Interviewer: The target is the DUF3791 domain-containing protein from Cloacibacillus porcorum, and the binder is a 92-residue minibinder.
Target sequence: MKIGYNFYEINTHYEEAGGVDRLEKKAEFVSSCIEAYKVRHAMKGADAANMFEKEGVLDYLIDGYDVLHTQSLEYVIDEIELYLKKRGAVR
Starting binder sequence, our first baseline: SLREYLREAKRRYGPDATQATAVRELVREGRLSEEDVRAYKAAVSYIARALALGILPEDDEEARRILEEAERLERRIDEALAEALRERARRQ

In silico complex, binder last:
């Protein structure tokens, strides 16, 4: 897992850019994960988003954004599945 | 320098030192409100769910308002992180 380089650069970038672009990119990333998970598991409507909220996947993705957004969506969905398995939310 | 900050973060917070790790430590130290951090994450989650439904912040007043609140909270968090880094620099 890549770590930590963003700690200082995020602060510097936020001050220079005003923060809007970074925040929107986080939200876009999480949205992409919702959609990719929905497609892989053939879920409908808001079911994937609701499950992600209930099981803490949204927090997990936001907390791990610095590392996860640099990976392929396939990798990230695999990590989400492992997270859910460890919580007992899926088999 | 950035490398120095990353090394210190890894030493203090471990090999998974990220912004989220640093934020959790600042909350534990009382330098950030847990409520503000939760509100920030809730706002990002709301926007992400809206985007998944095809609702764009530029086209929706509620999403725009929530995005603006998230920006304020993100600035608050970034200021706390910057102050913590400045304190470490003064001690060394």
């Amino acid at each position: 897992m890549k770590i930590g380089y963003n700690f200082y650069e995020i602060n510097t970038h936020y001050e220079e850019a005003g923060g809007v672009d970074r925040l929107e990119k986080k939200a876009e990333f999480v949205s992409s994960c919702i959609e990719a998970y929905k497609v892989r598991h053939a879920m409908k409507g808001a079911d994937a988003a609701n499950m992600f909220e209930k099981e803490g996947v949204l927090d997990y993705l936001i907390d791990g954004y610095d590392v996860l957004h640099t990976q392929s969506l396939e990798y990230v969905i695999d990590e989400i599945e492992l997270y859910l398995k460890k919580r007992g939310a899926v088999r | 320098s950035l490398r120095e900050y990353l090394r210190e973060a890894k030493r203090r917070y471990g090999p998974d030192a990220t912004q989220a790790t640093a934020v959790r430590e600042l909350v534990r130290e009382g330098r950030l409100s847990e409520e503000d951090v939760r509100a920030y994450k809730a706002a990002v989650s709301y926007i992400a769910r809206a985007l998944a439904l095809g609702i764009l912040p530029e086209d929706d007043e509620e999403a725009r308002r929530i995005l603006e609140e998230a920006e304020r909270l993100e600035r608050r968090i970034d200021e706390a992180l910057a102050e913590a880094l400045r304190e470490r620099a003064r001690r060394q």
The structures here are computed models, and every change in binding is a model's prediction, not something anyone has observed. Take the first mutant, D78P. Claim: it is a better binder than the baseline. Agree or disagree?

Designer: Disagree; it is predicted to bind worse. Asp78 sits on the binder's helix 4, where it forms a salt bridge with the target's Arg22. Pro78 makes no lasting contact with the target. Proline has no charge to offer Arg22, which probably explains at least part of the loss. The starting design remains the baseline.

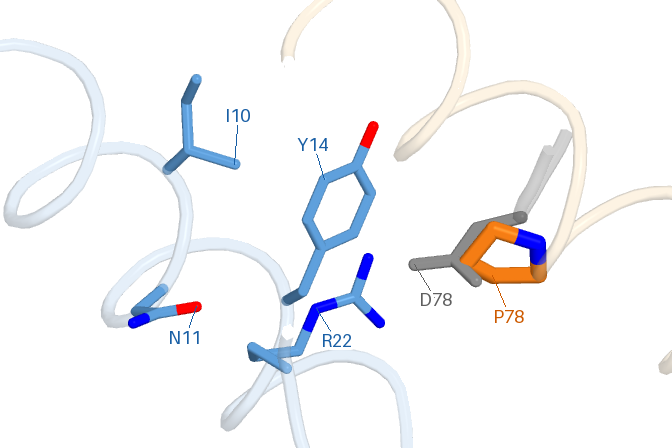
D78P in close-up, with the old side chain in gray, the new one in orange and target residues Ile10, Asn11, Tyr14 and Arg22 in blue. These views use one predicted model apiece and draw its polar contacts as dashes; the text follows the consensus of the predictions, so the two can differ.

Interviewer: Next is L67Y, also on helix 4. Does this mutant still hold onto the target as well as before?

Designer: Yes, and even better, by the model's reckoning. The binder's Leu67 rests against the target's Leu23 and Glu24. Tyr67 keeps Leu23 and reaches Ile10 instead of Glu24, while the binder's Tyr40 loses its own packing on Leu23. A large aromatic ring can cover more nonpolar surface, which may be what helps here. L67Y is carried forward as the new baseline.

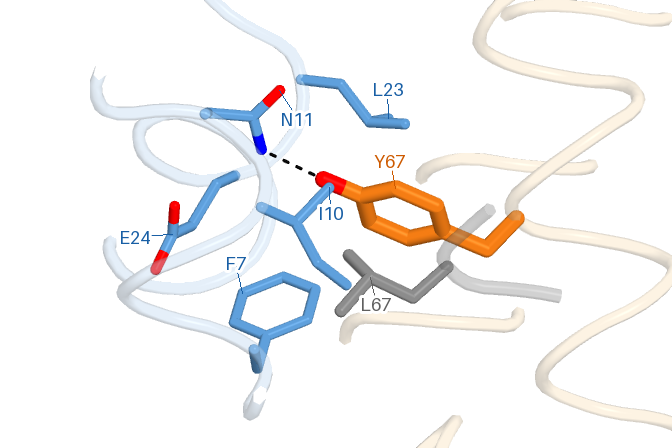
L67Y in close-up, with target residues Phe7, Ile10, Asn11, Leu23 and Glu24.

Interviewer: Now three mutations together: L6V, Q19I and K41R. Can I order that mutant without worrying about losing binding?

Designer: No, the model expects binding to drop by a large margin. On helix 1, Val6 gains packing on the target's Val67. On helix 2, Ile19 keeps its backbone hydrogen bond to the target's Asp66, but the bond Gln19 made to Lys26 is gone. On helix 3, Arg41 keeps the salt bridge with the target's Asp63 but loses Lys41's packing on Ile62. Isoleucine cannot replace glutamine's polar contact, though that alone hardly accounts for so large a drop, and the three mutations can't be separated. The L67Y design stays the baseline.

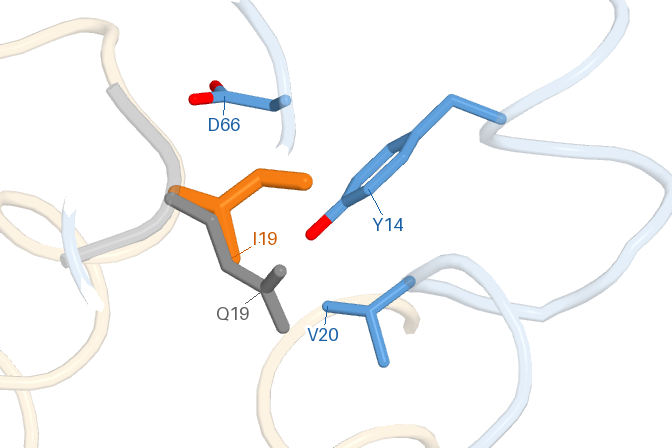
Q19I in close-up, with the old binder laid onto the new pose and target residues Tyr14, Val20 and Asp66.

Interviewer: Then R3L with A48I. My colleague thinks this mutant binds the target more poorly than the baseline. Is that true?

Designer: Yes, your colleague is right as far as the prediction goes, and the drop is large. Arg3, on helix 1, has no lasting contact with the target. Ala48, on helix 3, lies against the target's Ala27 and Val30. The model finds no reliable placement for the mutant, so there are no new contacts to compare. Isoleucine is bulkier than alanine and may crowd that spot, but R3L came along too, so the blame isn't settled. The baseline is unchanged.

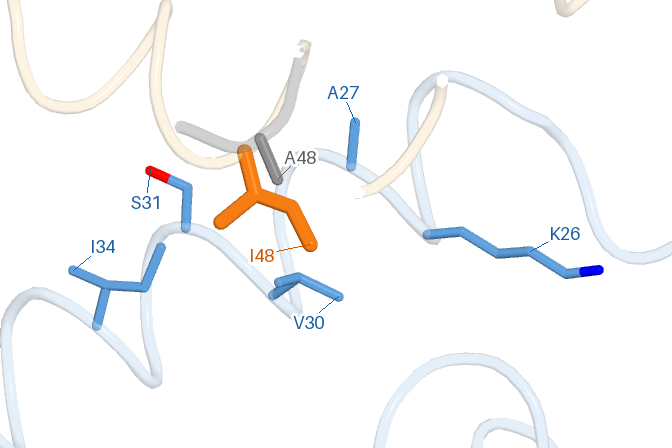
A48I in close-up, with the variant laid onto the earlier design's pose and target residues Lys26, Ala27, Val30, Ser31 and Ile34.

Interviewer: What consequence do Q19E and Y67M, made together, have for binding to the target?

Designer: Binding is predicted to become stronger. Gln19 has a hydrogen bond to the target's Lys26; Glu19 forms salt bridges with both Arg22 and Lys26. The backbone hydrogen bond to Asp66 survives, even though the new acid sits near that aspartate's like charge. Met67 still packs on the target's Leu23 but gives up Ile10. An acid facing two basic residues is a plausible source of the gain, though the pair can't be untangled. Both mutations enter the new baseline.

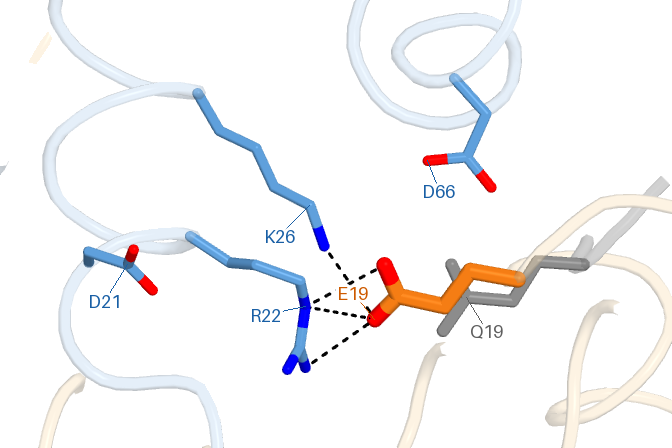
Q19E in close-up, with target residues Asp21, Arg22, Lys26 and Asp66.

Interviewer: Claim: the mutant with S1M and E71R is a better binder than the baseline. Agree or disagree?

Designer: Disagree; the two are predicted to be about equal. Residue 1, in the binder's leading loop, has no lasting target contact as either serine or methionine. On helix 4, Arg71 keeps Glu71's packing on the target's Leu23 and adds a salt bridge with Glu24. Elsewhere, the binder's Glu19, Ala52 and Glu74 each lose a packing contact, with the target's Arg22, Glu35 and Gly19 respectively. Those losses may offset the new charge pair. The baseline keeps Ser1 and Glu71.

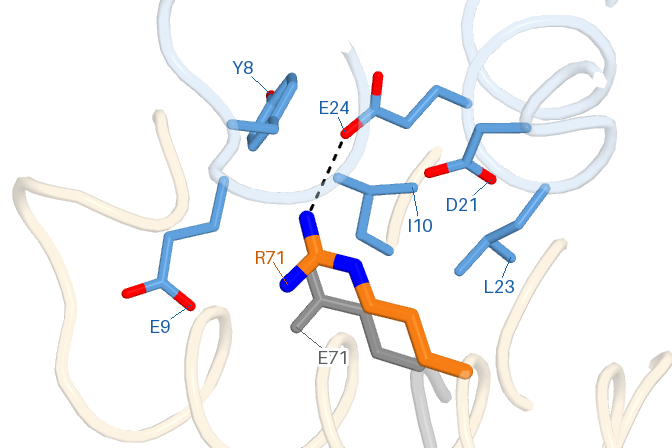
E71R in close-up, with target residues Tyr8, Glu9, Ile10, Asp21, Leu23 and Glu24.

Interviewer: Three helix 4 mutations now: M67E, E74H and D78S. Does this mutant still hold onto the target as well as before?

Designer: No, it is predicted to hold on less well. Glu67 still touches the target's Leu23 but brings its negative charge close to Glu24. His74 loses Glu74's salt bridge with Arg22 and its hydrogen bond to the backbone of Leu23. Ser78 loses Asp78's salt bridge with Arg22 and its hydrogen bond to the backbone of Gly19. Giving up two acids that face Arg22 probably hurts, but the individual shares are unknown. The baseline stands.

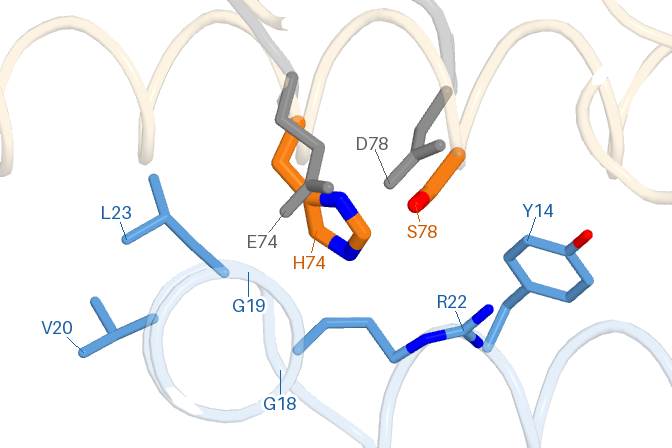
E74H and D78S in close-up, with target residues Tyr14, Gly18, Gly19, Val20, Arg22 and Leu23.

Interviewer: Can I order E74V, on its own, without worrying about losing binding?

Designer: No, binding likely drops, according to the model. Glu74 packs on the target's Gly19, Arg22 and Leu23, pairs its charge with Arg22 and hydrogen-bonds to the backbone of Leu23. Val74 still packs on Gly19 and Leu23 and adds Val20, but both polar contacts vanish. Valine's extra nonpolar contact apparently doesn't make up for the lost charge. With only one mutation, the change can be assigned to this position. Glu74 stays in the baseline.

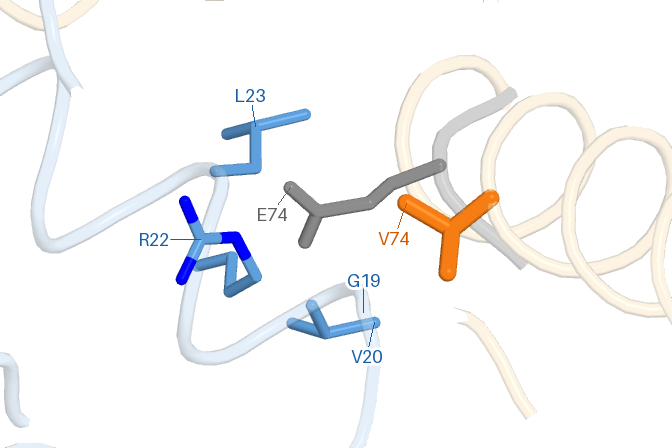
E74V in close-up, with target residues Gly19, Val20, Arg22 and Leu23.

Interviewer: For E19Y, L51R and M67A together, my colleague again expects poorer binding than the baseline. What is your opinion?

Designer: Your colleague is right, on the prediction. Tyr19 trades Glu19's salt bridges with the target's Arg22 and Lys26 for a hydrogen bond to Arg22, and keeps the backbone bond to Asp66. On helix 3, Arg51 packs on the target's Ala27 and Ser31, just as Leu51 does. Ala67 only grazes Leu23, where Met67 packs firmly. The shorter side chain may be part of the trouble, but this combination doesn't isolate it. The baseline doesn't move.

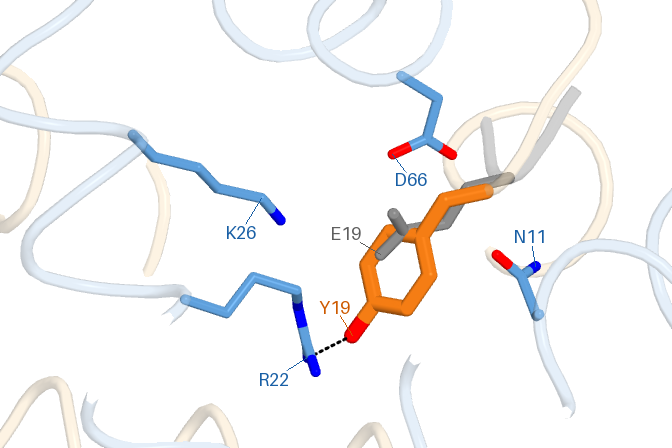
E19Y in close-up, with target residues Asn11, Arg22, Lys26 and Asp66.

Interviewer: What consequence does E19L alone have for binding?

Designer: Binding is predicted to become weaker. Leu19 packs on the target's Ile10 and Asp66, but the salt bridges with Arg22 and Lys26 go, and so does the backbone hydrogen bond to Asp66. Leucine's nonpolar side chain cannot replace those charge pairs, so the combined polar loss is a reasonable explanation. The baseline keeps Glu19.

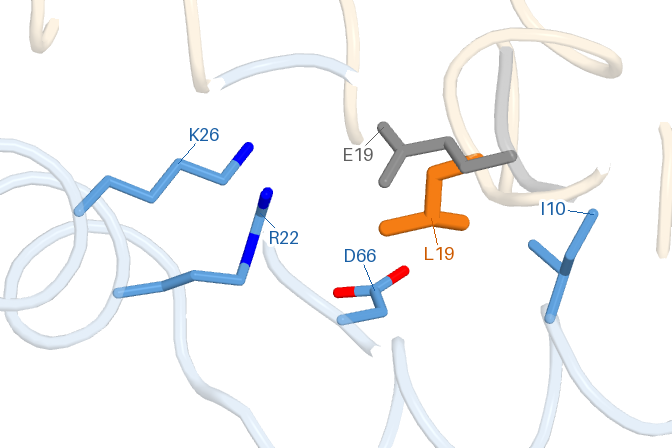
E19L in close-up, with target residues Ile10, Arg22, Lys26 and Asp66.

Interviewer: Claim: a mutant with R3K, P57L and E74I is a better binder than the baseline. Agree or disagree?

Designer: Disagree; it is predicted to bind far worse. Residue 3 has no lasting contact before or after. Leu57, in a binder loop, just brushes the target's Tyr5, which Pro57 doesn't reach. Ile74 retains packing on Leu23 but loses Gly19, Arg22 and both of Glu74's polar contacts. An uncharged side chain can't pair with Arg22, which fits a loss, but its size can't be pinned on one of the three mutations. The baseline remains.

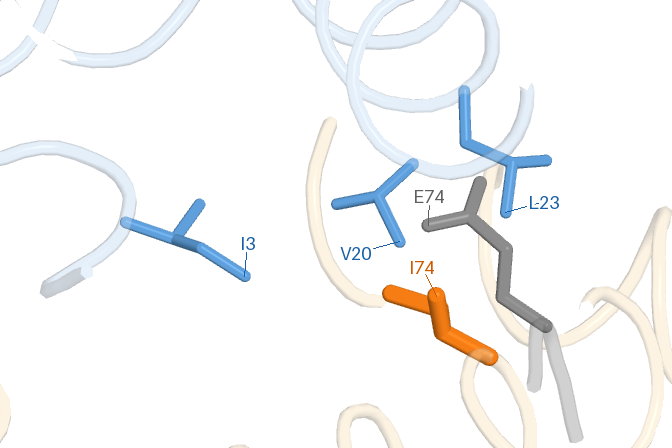
E74I in close-up, with the old binder laid onto the new pose and target residues Ile3, Val20 and Leu23.

Interviewer: Moving to helix 3, with I47Q and L53G. Does this mutant still hold onto the target as well as before?

Designer: No, much less well, the model says. Gln47 still packs on the target's Ala27 and even adds Leu23. Gly53, though, loses Leu53's packing on Ala46 and comes only marginally near Glu35. The pose shifts, and the binder's Glu19, Ala20 and Met67 lose packing on the target's Arg22, Asp63 and Leu23. Glycine has no side chain to fill leucine's place, a likely contributor, but the two mutations aren't separated. Neither is carried forward.

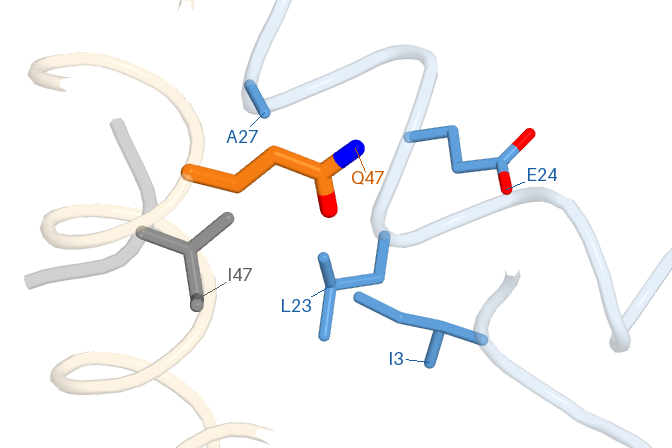
I47Q in close-up, with target residues Ile3, Leu23, Glu24 and Ala27.

Interviewer: Can I order S1N without worrying about losing binding?

Designer: Yes, binding should hold steady, if the prediction is sound. Neither Ser1 nor Asn1 makes a lasting contact with the target. The pose shifts a little and the binder's Met67 picks up packing on the target's Glu24, with no clear effect on the ranking. A residue away from the interface has little direct say in binding. With no gain to keep, the baseline retains Ser1.

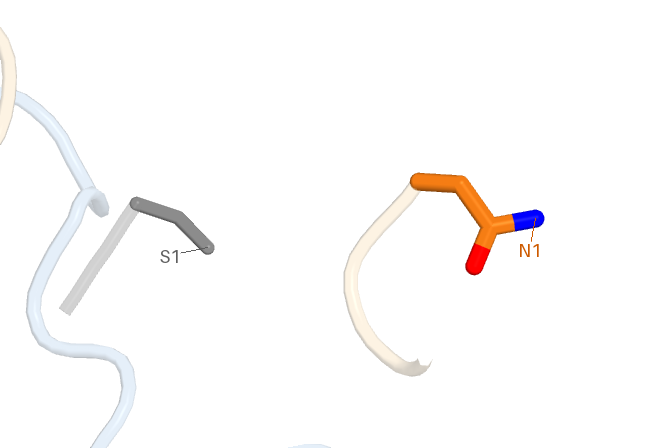
S1N in close-up, with the old binder laid onto the new pose and no target residue near enough to be drawn.

Interviewer: A48R, by itself: my colleague thinks it binds more poorly than the baseline. Is that true?

Designer: Yes, your colleague is right, and the predicted loss is large. Ala48 packs on the target's Ala27 and Val30. For Arg48 the model gives no trustworthy pose, so the new contacts can't be read. Arginine is long and charged where a small nonpolar residue sat against nonpolar neighbors, so a poor fit is the natural inference. The baseline keeps Ala48.

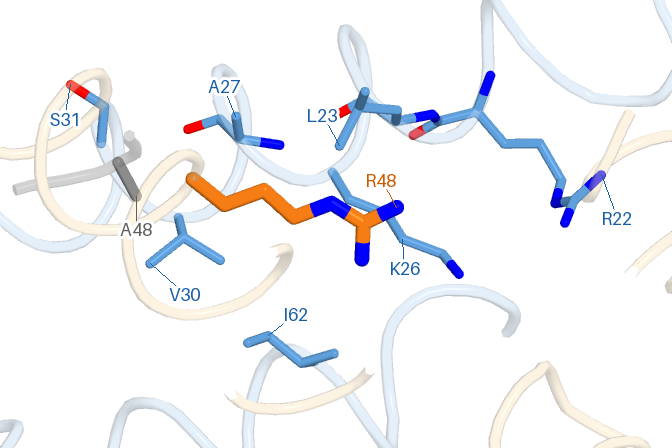
A48R in close-up, with the variant laid onto the earlier design's pose and target residues Arg22, Leu23, Lys26, Ala27, Val30, Ser31 and Ile62.

Interviewer: And A48G together with A70S: what consequence do they have for binding?

Designer: Binding is predicted to become much weaker. Besides Ala48's contacts, this mutant alters Ala70 on helix 4, which packs on the target's Leu23. Again the model can't place the complex with confidence. Glycine removes a methyl group and serine adds polarity, so both may cost nonpolar contact, but neither can be singled out. The baseline is still the design with Glu19 and Met67.

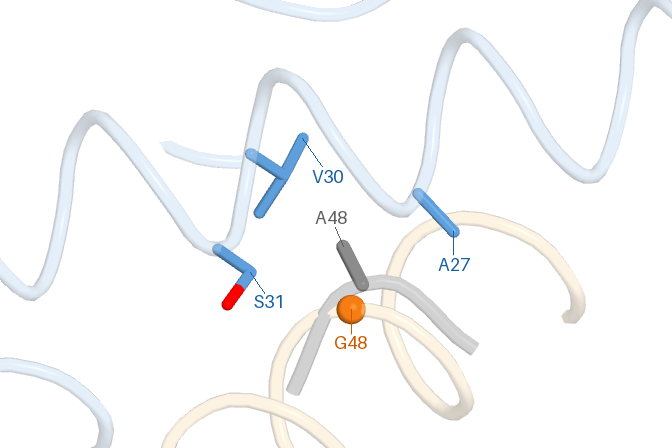
A48G in close-up, with target residues Ala27, Val30 and Ser31.

Interviewer: Now E19Y and L51R return, this time with E71L. Claim: this mutant is a better binder than the baseline. Agree or disagree?

Designer: Agree, it is predicted to bind better. Tyr19 keeps the backbone hydrogen bond to the target's Asp66 but gives up Glu19's salt bridges. Arg51 packs on Glu28 and Ser31. Leu71 packs on Gly19, Val20 and Leu23, where Glu71 touches only Leu23. Set beside the earlier trio, this one keeps Met67 and adds Leu71, so extra nonpolar contact on helix 4 is a plausible source of the difference. How much each mutation contributes remains open. All three join the new baseline.

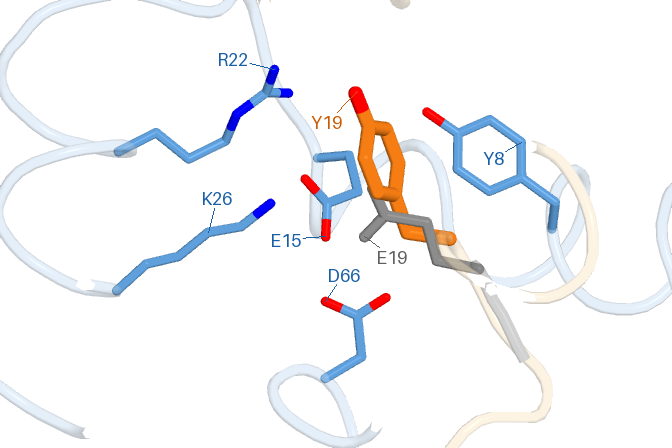
E19Y in close-up, with target residues Tyr8, Glu15, Arg22, Lys26 and Asp66.

Interviewer: Next is R51E on that design. Does the mutant still hold onto the target as well as before?

Designer: No, it is predicted to hold on less well. Arg51 packs on the target's Glu28 and Ser31. Glu51 has only faint contact with Phe7, Ala27, Glu28 and Ser31, and the pose is different. Putting an acid near the target's Glu28 places like charges together, a likely reason for the loss. Arg51 stays.

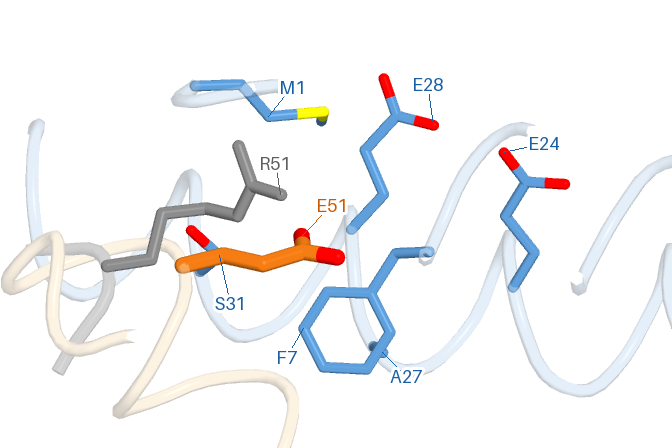
R51E in close-up, with target residues Met1, Phe7, Glu24, Ala27, Glu28 and Ser31.

Interviewer: So which design comes out best overall?

Designer: The one carrying Tyr19, Arg51, Met67 and Leu71. It is predicted to bind far better than the starting design.
Final binder sequence: SLREYLREAKRRYGPDATYATAVRELVREGRLSEEDVRAYKAAVSYIARARALGILPEDDEEARRIMEEALRLERRIDEALAEALRERARRQ

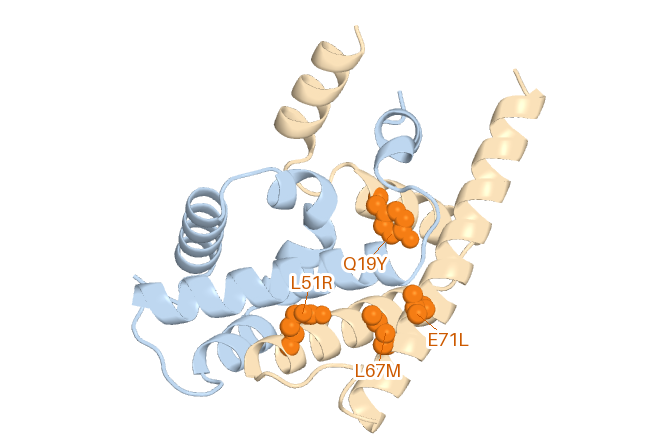
The whole final complex, with the target in pale blue, the binder in pale orange and the side chains that differ from the start as orange spheres.

Interviewer: What does this target want from a binder?

Designer: The predictions favor a nonpolar patch with charges placed around it. On the binder's helix 4, positions 67 and 71 sit around the target's Leu23 and suit larger nonpolar side chains, such as methionine and leucine. The support comes mostly from combined mutations, but L67Y helped alone. Nearby, positions 74 and 78 want acids facing the target's Arg22: E74V and D78P each lose binding on their own.

On helix 3, keep alanine at 48, against the target's Ala27 and Val30. Arginine alone fails badly there, and isoleucine and glycine fail in combinations. Arg51 is preferred to glutamate beside the target's Glu28, though its advantage over leucine was never isolated. In the final model, Lys41 and Arg49 pair with the target's Asp63 and Glu53, so basic residues make sense there.

Position 19 is subtler. Glutamate can pair with the target's Arg22 and Lys26, and leucine in its place is worse, yet tyrosine appears in the best design alongside other changes. Position 1 looks tolerant. What to avoid, then, is bulk at 48, an acid at 51, and the loss of the acids at 74 and 78. All of this is what the model favors, and whether any of these designs really binds is unknown.